User: A lone tryptophan, flanked on its helix by lysine, arginine and alanine, marks this site on a bacterial PAS domain-containing protein. What suits it in a nanobody?

The target sequence: MSIVSRAIPAKYNGIERRGLMDALDASQSLVWFDGAGVIVDANANALRLFSYGDGDILRQDYFALCGSNSKRILADKREWARISAGDMCHTERSYTAQDGREVWSSVNFAALKNDDGSTRRVLAMFNDMGRFAWKPNDVRWGGY

The starting nanobody: EVQLVESGGGLVQAGGSLRLSCVASGISLAGNWLAWYRQPPGNERDWVATIFETSLNYADSVKGRFTVSRDNAKNTLYLQMNSLEPEDTATYYCWDSDHKIWGQGTLVTVSS

Computed backbone of the complex, before any changes:
Amino acid sequence: MSIVSRAIPAKYNGIERRGLMDALDASQSLVWFDGAGVIVDANANALRLFSYGDGDILRQDYFALCGSNSKRILADKREWARISAGDMCHTERSYTAQDGREVWSSVNFAALKNDDGSTRRVLAMFNDMGRFAWKPNDVRWGGY
Amino acid sequence: EVQLVESGGGLVQAGGSLRLSCVASGISLAGNWLAWYRQPPGNERDWVATIFETSLNYADSVKGRFTVSRDNAKNTLYLQMNSLEPEDTATYYCWDSDHKIWGQGTLVTVSS
């Protein structure tokens, strides 16, 4: 067994660790993928960001969030292959919500491992860039 | 009719090997994003391995013991499973992401 990195410093007690997780859940849009890119979990912020109902996002995959069409699908597959291999941990691009809305995000990817080194997930942290990006003729972003 | 059919499962002793096959009909597997999953008794379906072009990826629990491969001429996805452990006992499914279809599964039982 290798010594796996400690994601949370030992100095945090249980109450502080729960508070940290609550703060991340409240502030971040989080999606967990398996290695094939299938979504295995998503928090409430991610459901709202991508316009999914409860449970509807499960069993969708990274390519559904990419909104892959025939021109994009090969590039999106190659992107996920790099992410899942750990060769790429960040991207900035548009994604597609369930209702077709364009979602501009800066996304960080992190591999998550169990303590025994078994089955890992890829955590994606989506930072919605719409608040910081102007689009011509999209008053929702400029006229809050 | 589009189908994926798994075969090759069975009962094997710990330390043994099996080779699973997933044969597609009605579609071509060439160039597709393909994966193996497994569902242990009473548990949820877990990802095992993925193949796309030359890219291969494995769950940590099977890395070094399992090998995924594809034979485009036979339109077949394979999973070679070596050094099997009782914890590998599960129904194994193949999945084609391009067509969003699952196979029916093949049961692998690894005895102590």
């Amino acid at each position: 067994m290798s010594i796996v990195s400690r994601a949370i410093p030992a100095k945090y007690n249980g109450i502080e660790r729960r508070g940290l997780m609550d703060a991340l859940d409240a502030s971040q849009s989080l999606v967990w993928f398996d290695g094939a890119g299938v979504i295995v979990d998503a928090n409430a912020n991610a459901l709202r960001l991508f316009s999914y109902g409860d449970g509807d996002i499960l069993r969708q995959d990274y390519f559904a969030l990419c909104g892959s069409n025939s021109k994009r699908i090969l590039a999106d597959k190659r992107e996920w292959a790099r992410i899942s291999a750990g060769d790429m941990c960040h991207t900035e691009r548009s994604y597609t919500a369930q209702d077709g809305r364009e979602v501009w995000s800066s996304v960080n990817f992190a591999a998550l491992k169990n303590d025994d080194g078994s089955t890992r997930r890829v955590l994606a942290m989506f930072n919605d860039m719409g608040r910081f990006a102007w689009k011509p003729n999209d008053v929702r972003w400029g006229g809050y | 009719e589009v189908q994926l059919v798994e075969s090759g499962g069975g009962l094997v002793q710990a330390g043994g090997s099996l080779r699973l096959s997933c044969v597609a009909s009605g579609i071509s597997l060439a160039g597709n994003w393909l994966a193996w999953y497994r569902q242990p008794p009473g548990n949820e379906r877990d990802w095992v391995a993925t193949i796309f072009e030359t890219s291969l990826n494995y769950a940590d629990s099977v890395k070094g013991r399992f090998t995924v491969s594809r034979d485009n001429a036979k339109n077949t996805l394979y999973l070679q499973m070596n050094s099997l452990e009782p914890e590998d006992t599960a129904t194994y499914y193949c999945w084609d992401s391009d067509h969003k279809i699952w196979g029916q599964g093949t049961l692998v039982t690894v005895s102590s």

Reply: We can compare each candidate with the template, meaning the best design so far. All structures and binding effects here are predicted, and none is measured. Mutations are always in the binder, and numbering runs sequentially along each chain, with no antibody scheme.

User: Binder Asn57, in CDR2, grazes target Gly35 and Ser84. What does asparagine 57 to valine do to complex formation?

Reply: Complex formation is predicted to be disfavoured, so the template stays. Val57 only brushes target Ser84, and binder Phe52 loses its packing against target Arg78. A small shift of the loop may explain the cost.

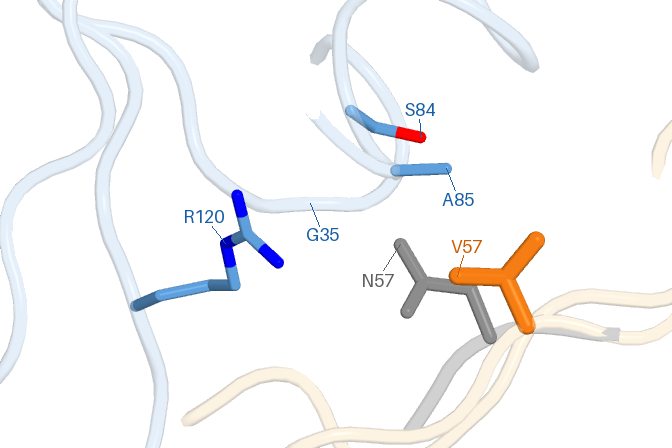
Asparagine 57 to valine near target Gly35 and Ser84, with the old side chain gray, the new one orange and target residues blue. In every panel, a dashed line is a polar contact in that particular model; only those that persist from model to model count as bonds in the text.

User: Binder Ser55 lightly touches target Ala81. Would you expect serine 55 to alanine to destabilise the complex?

Reply: No, stability likely stays the same, and the template is unchanged. Ala55 keeps that light touch, suggesting the hydroxyl contributes little.

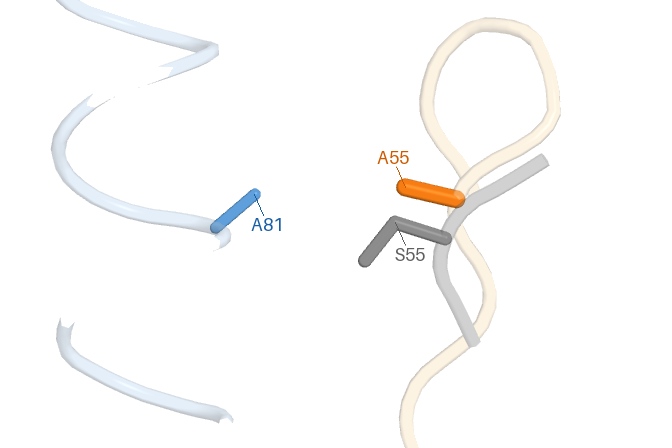
Serine 55 to alanine beside target Ala81.

User: Take tryptophan 33 to valine, phenylalanine 52 to glutamine and serine 55 to phenylalanine. Trp33 hydrogen-bonds to the target's Ala36 backbone and rests against its Ala36, Phe63, Lys77, Trp80 and Ala81. Phe52 lies on target Leu74, Lys77 and Arg78, while Ser55 grazes Ala81. Does binding improve on the template?

Reply: No, predicted binding declines sharply. No reliable bound arrangement emerges, so the new contacts are unknown. Losing two aromatic packing surfaces is a plausible cause, but the three mutations cannot be separated.

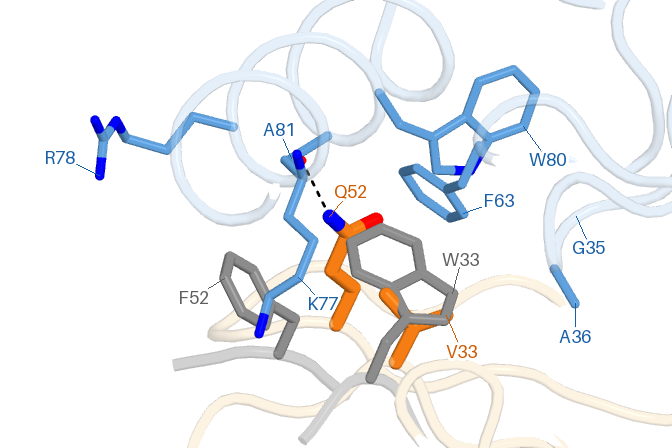
Tryptophan 33 to valine and phenylalanine 52 to glutamine, with target Ala36, Phe63, Lys77, Arg78 and Trp80.

User: Binder Glu53 forms a salt bridge with target Arg78, while target Asp61 has a hydrogen bond with binder Ser97 and a salt bridge with binder Lys100. How would a candidate fare with glutamate 53 to aspartate, serine 97 to glutamate and lysine 100 to isoleucine?

Reply: Likely far worse than the template, and it cannot be placed with confidence. Removing a positive partner of target Asp61 while adding an acid nearby may turn attraction into repulsion. The shorter Asp53 might also struggle to reach target Arg78.

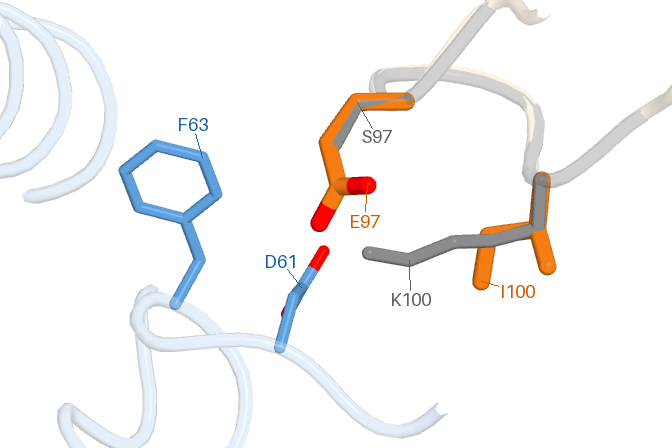
Serine 97 to glutamate and lysine 100 to isoleucine, laid onto the template's pose near target Asp61 and Phe63.

User: Predict the effect on complex formation of phenylalanine 52 to glutamate alone, replacing the ring against target Leu74, Lys77 and Arg78.

Reply: Complex formation is predicted to be strongly disfavoured, with no dependable pose. An acid looks attractive beside lysine and arginine, but both have long hydrocarbon stems. With the leucine, these probably form a surface that suits a ring better than a charge.

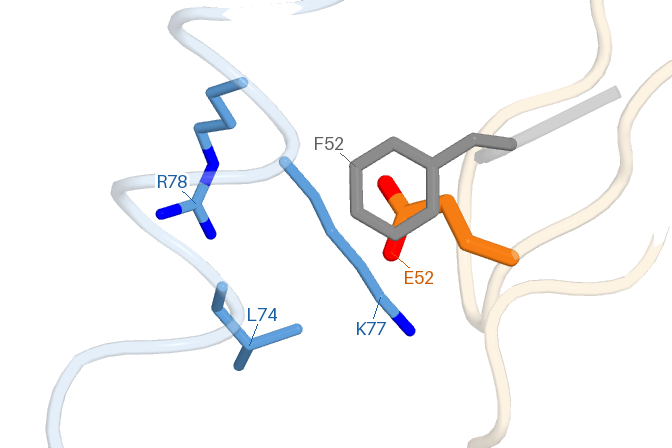
Phenylalanine 52 to glutamate beside target Leu74, Lys77 and Arg78.

User: Would glutamate 53 to tryptophan, at the residue paired with target Arg78, destabilise the complex?

Reply: Yes, the complex is likely much less stable, and its geometry becomes uncertain. Tryptophan cannot form the salt bridge, which points to that charge pair being important, though the added bulk could also hurt.

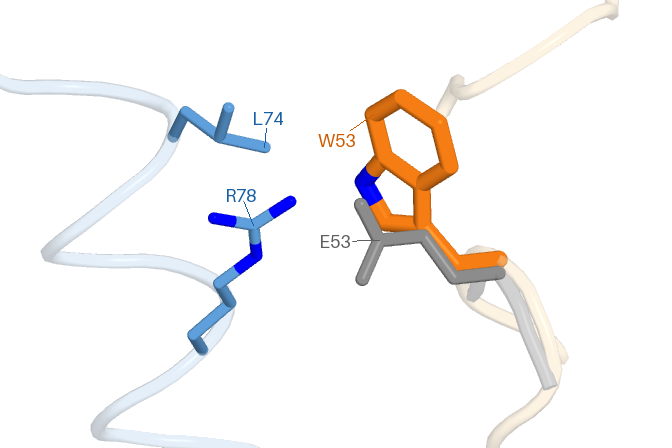
Glutamate 53 to tryptophan, laid onto the template's pose near target Leu74 and Arg78.

User: Binder Asp98, in CDR3, forms a salt bridge with target Lys77. Compared with the template, does aspartate 98 to glutamate improve binding?

Reply: No, binding is predicted to decline. Glu98 keeps the salt bridge, so the contacts do not explain the loss. Perhaps the longer, more flexible side chain costs more to hold in place.

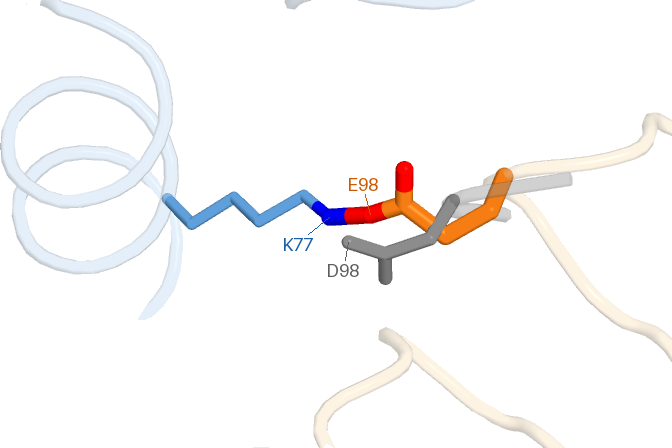
Aspartate 98 to glutamate beside target Lys77.

User: Binder Thr50 skims target Gly35 and Ala36, Phe52 covers target Leu74, Lys77 and Arg78, and Asp98 pairs with that lysine. Were the binder to carry threonine 50 to leucine, phenylalanine 52 to asparagine and aspartate 98 to serine, how would it fare?

Reply: Likely far worse than the template, with no trustworthy pose to inspect. Giving up both the ring and a salt bridge probably weakens the hold around target Lys77. The effect of Leu50 itself is unknown.

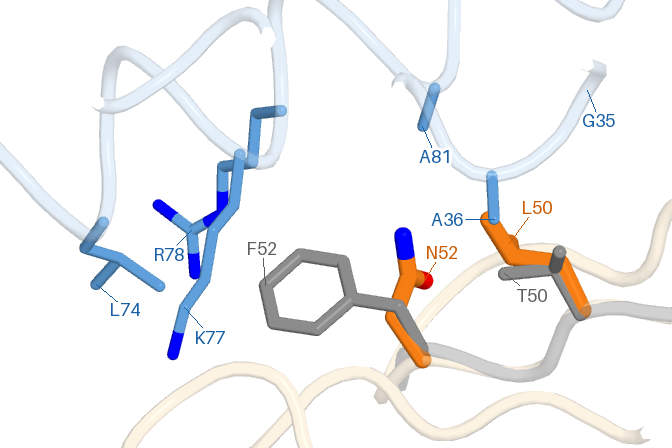
Phenylalanine 52 to asparagine and threonine 50 to leucine, laid onto the template's pose near target Gly35, Ala36, Leu74, Lys77 and Arg78.

User: Binder Gly31 grazes target Lys77, Trp33 spans target Ala36, Phe63, Lys77, Trp80 and Ala81, and Asn57 skims target Gly35 and Ser84. Predict complex formation with glycine 31 to alanine, tryptophan 33 to leucine and asparagine 57 to valine.

Reply: Complex formation is predicted to be favoured, and this candidate becomes the template. Ala31 still grazes target Lys77. Leu33 keeps the packing on target Ala36, Phe63 and Lys77, but gives up Trp80, Ala81 and the hydrogen bond to Ala36. Val57 now sits against target Ser84 and Ala85. Binder Thr50 gains a hydrogen bond to the target's Gly35 backbone, while binder Ser97 loses its bond to target Asp61.

Val57 is unfavourable alone, so context seems to matter. A smaller residue at 33 may let CDR2 settle closer, though no single mutation can take the credit.

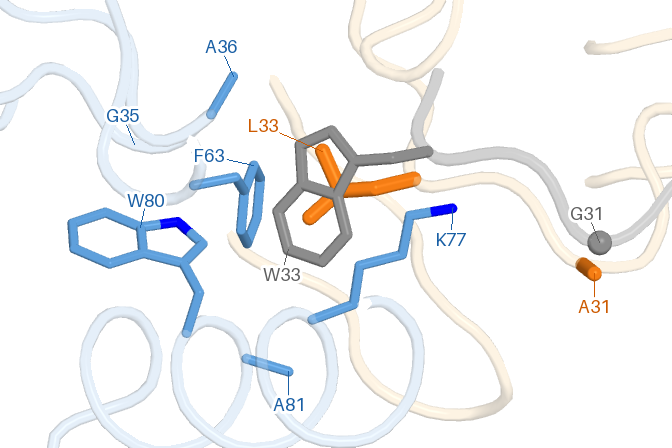
Tryptophan 33 to leucine and glycine 31 to alanine, with target Ala36, Phe63, Lys77 and Trp80.

User: In this template, Ser55 still brushes target Ala81. Would serine 55 to alanine destabilise the complex here?

Reply: No, stability is likely unchanged, and serine stays. Alanine makes the same marginal contact, so the hydroxyl seems dispensable in both backgrounds.

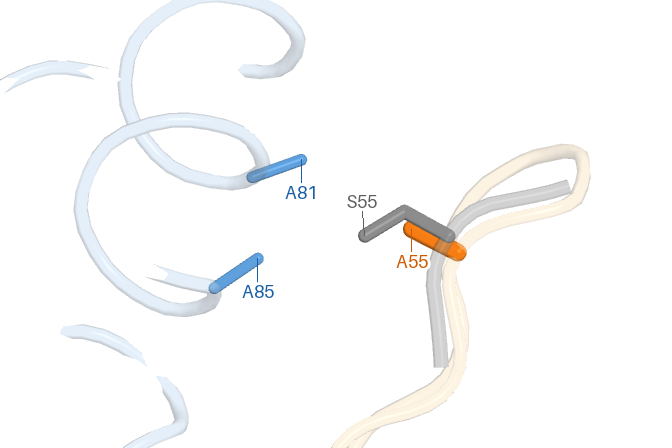
Serine 55 to alanine near target Ala81 and Ala85.

User: Binder Tyr58 has no consistent contact with the target. Does tyrosine 58 to tryptophan improve binding over the template?

Reply: No, predicted binding is on a par, and the mutation is not kept. Trp58 finds no lasting contact either, so the larger ring probably has nothing to add.

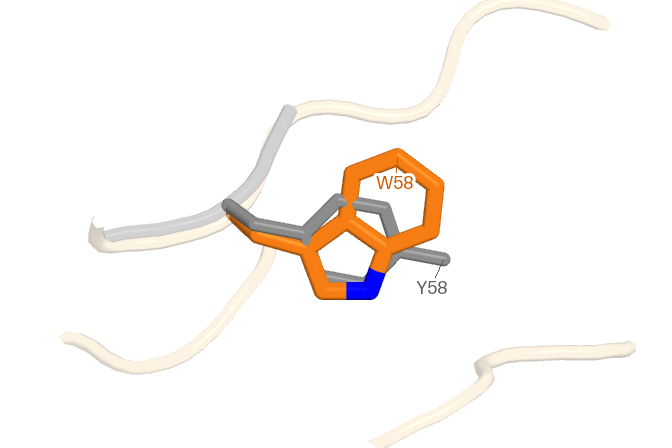
Tyrosine 58 to tryptophan, with no target residue close enough to draw.

User: Binder Ser28, in CDR1, also lacks a persistent target contact. How would serine 28 to threonine fare?

Reply: Likely better than the template, and it is carried forward. Thr28 makes no steady contact, so the interface does not explain the gain. Its branched side chain might help shape the loop, but that is conjecture.

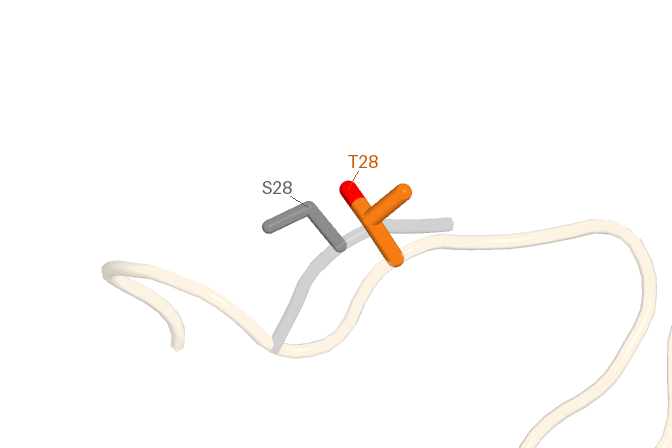
Serine 28 to threonine, with no target residue within drawing range.

User: Binder Ser55 grazes target Ala81, Val57 rests on target Ser84, and Tyr58 now just reaches target Arg120. Predict complex formation with serine 55 to aspartate, valine 57 to threonine and tyrosine 58 to proline.

Reply: Complex formation is predicted to be heavily disfavoured. Asp55 still grazes target Ala81, Thr57 only brushes target Ser84, and Pro58 has no regular partner. Binder Glu53 loses packing on target Arg78, although binder Ser61 gains some on target Ser118. Proline may distort the backbone, and the two more polar residues may suit this alanine-rich helix face poorly.

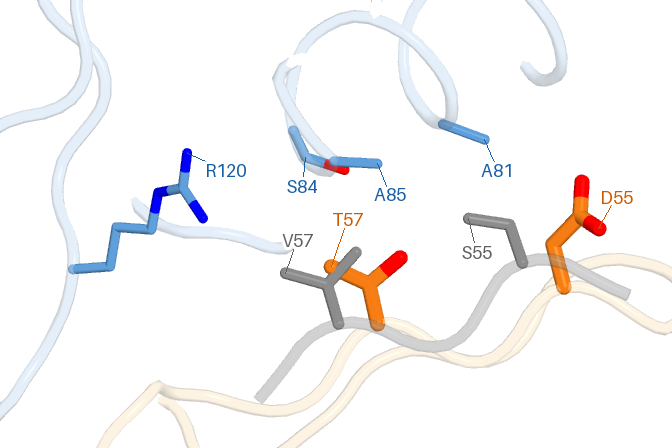
Valine 57 to threonine and serine 55 to aspartate, with target Ala81, Ser84, Ala85 and Arg120.

User: Binder Ala59 makes no sustained target contact. Would you expect alanine 59 to valine to destabilise the complex?

Reply: No, the complex is likely stabilised, giving a new template. Val59 nestles against target Ser118 and Thr119. The binder's framework gains contacts too: Asp46 forms a salt bridge with target Arg121, Trp47 packs against target Ala36, and Ser61 hydrogen-bonds to the target's Gly117 backbone. The extra methyl groups probably fill a gap and help seat the framework on this target loop.

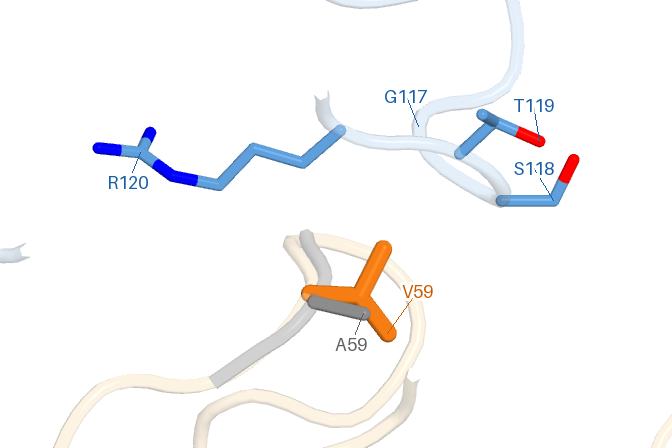
Alanine 59 to valine beside target Gly117, Ser118, Thr119 and Arg120.

User: The backbone of binder Ala31 now hydrogen-bonds to target Lys77. Phe52 lies on target Leu74, Lys77 and Arg78, and Ser55 skims target Ala81 and Ala85. Do alanine 31 to valine, phenylalanine 52 to tyrosine and serine 55 to valine improve binding?

Reply: No, modelled binding is level with the template, which stays. Val31 keeps the backbone bond, Tyr52 covers target Lys77 and Arg78 while trading Leu74 for Ala81, and Val55 also packs against that alanine. Keeping an aromatic ring may explain why this change at 52 is tolerated, although the mutations could offset one another.

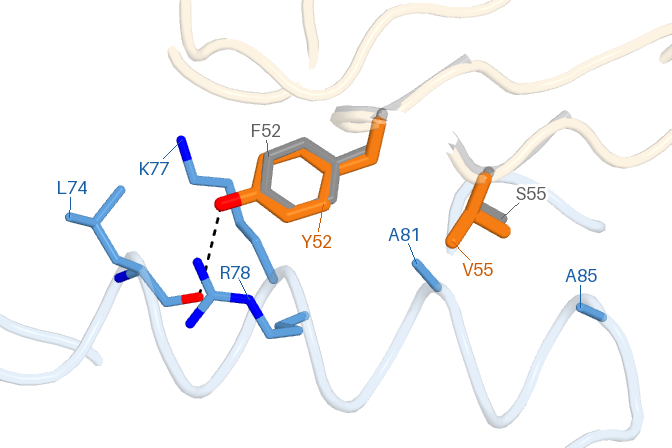
Phenylalanine 52 to tyrosine and serine 55 to valine, with target Leu74, Lys77, Arg78 and Ala81.

User: Binder Thr50 hydrogen-bonds to the target's Gly35 backbone. Were the binder to carry threonine 50 to glutamine, how would it fare?

Reply: Likely on par with the template, so threonine stays. Gln50 bonds to the backbone of target Gly35 and Ala36 and to target Ser84, and binder Phe52 gains packing on target Ala81. However, binder Leu33 and Tyr37 lose packing on target Phe63 and Ala36 respectively, and binder Lys63 comes near the like-charged target Arg120. These costs may cancel the extra hydrogen bonds.

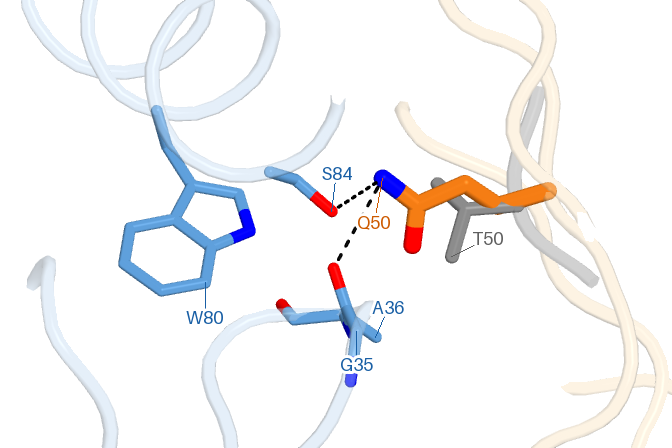
Threonine 50 to glutamine near target Gly35, Ala36, Trp80 and Ser84.

User: Which design comes out best overall?

Reply: The best predicted design is: EVQLVESGGGLVQAGGSLRLSCVASGITLAANLLAWYRQPPGNERDWVATIFETSLVYVDSVKGRFTVSRDNAKNTLYLQMNSLEPEDTATYYCWDSDHKIWGQGTLVTVSS

It carries serine 28 to threonine, glycine 31 to alanine, tryptophan 33 to leucine, asparagine 57 to valine and alanine 59 to valine. It is predicted to bind far better than the starting nanobody, with a confidently modelled interface.

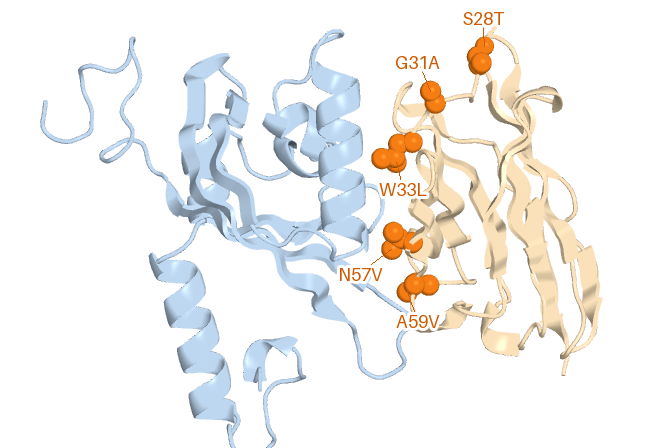
The whole final complex, with the target pale blue, the binder pale orange and side chains that differ from the start as orange spheres.

User: What does this target want from a binder?

Reply: The predictions favour an aromatic ring at binder position 52, against target Lys77 and Arg78, with charge pairs around it: binder Glu53 with Arg78, and binder Asp98, in preference to glutamate, with Lys77. Binder Lys100 and Asp60 add salt bridges to target Asp61 and Lys113.

They also favour modest hydrophobic side chains. Val59 against target Ser118 and Thr119 helps as a single mutation. Leu33 on target Ala36 and Phe63, and Val57 on target Ser84 and Ala85, are supported only as a set with Ala31. Thr28 helps for no visible reason. Binder Tyr37, Trp47 and Trp95 cover the target loop from Asp34 to Val38, though no mutation tests them.

The predictions argue against a non-aromatic polar residue at 52, tryptophan at 53, an acid at 97 combined with loss of Lys100, and proline at 58 combined with aspartate at 55 and threonine at 57. They give no advantage to extra hydrogen bonds at 50 that come with lost packing nearby.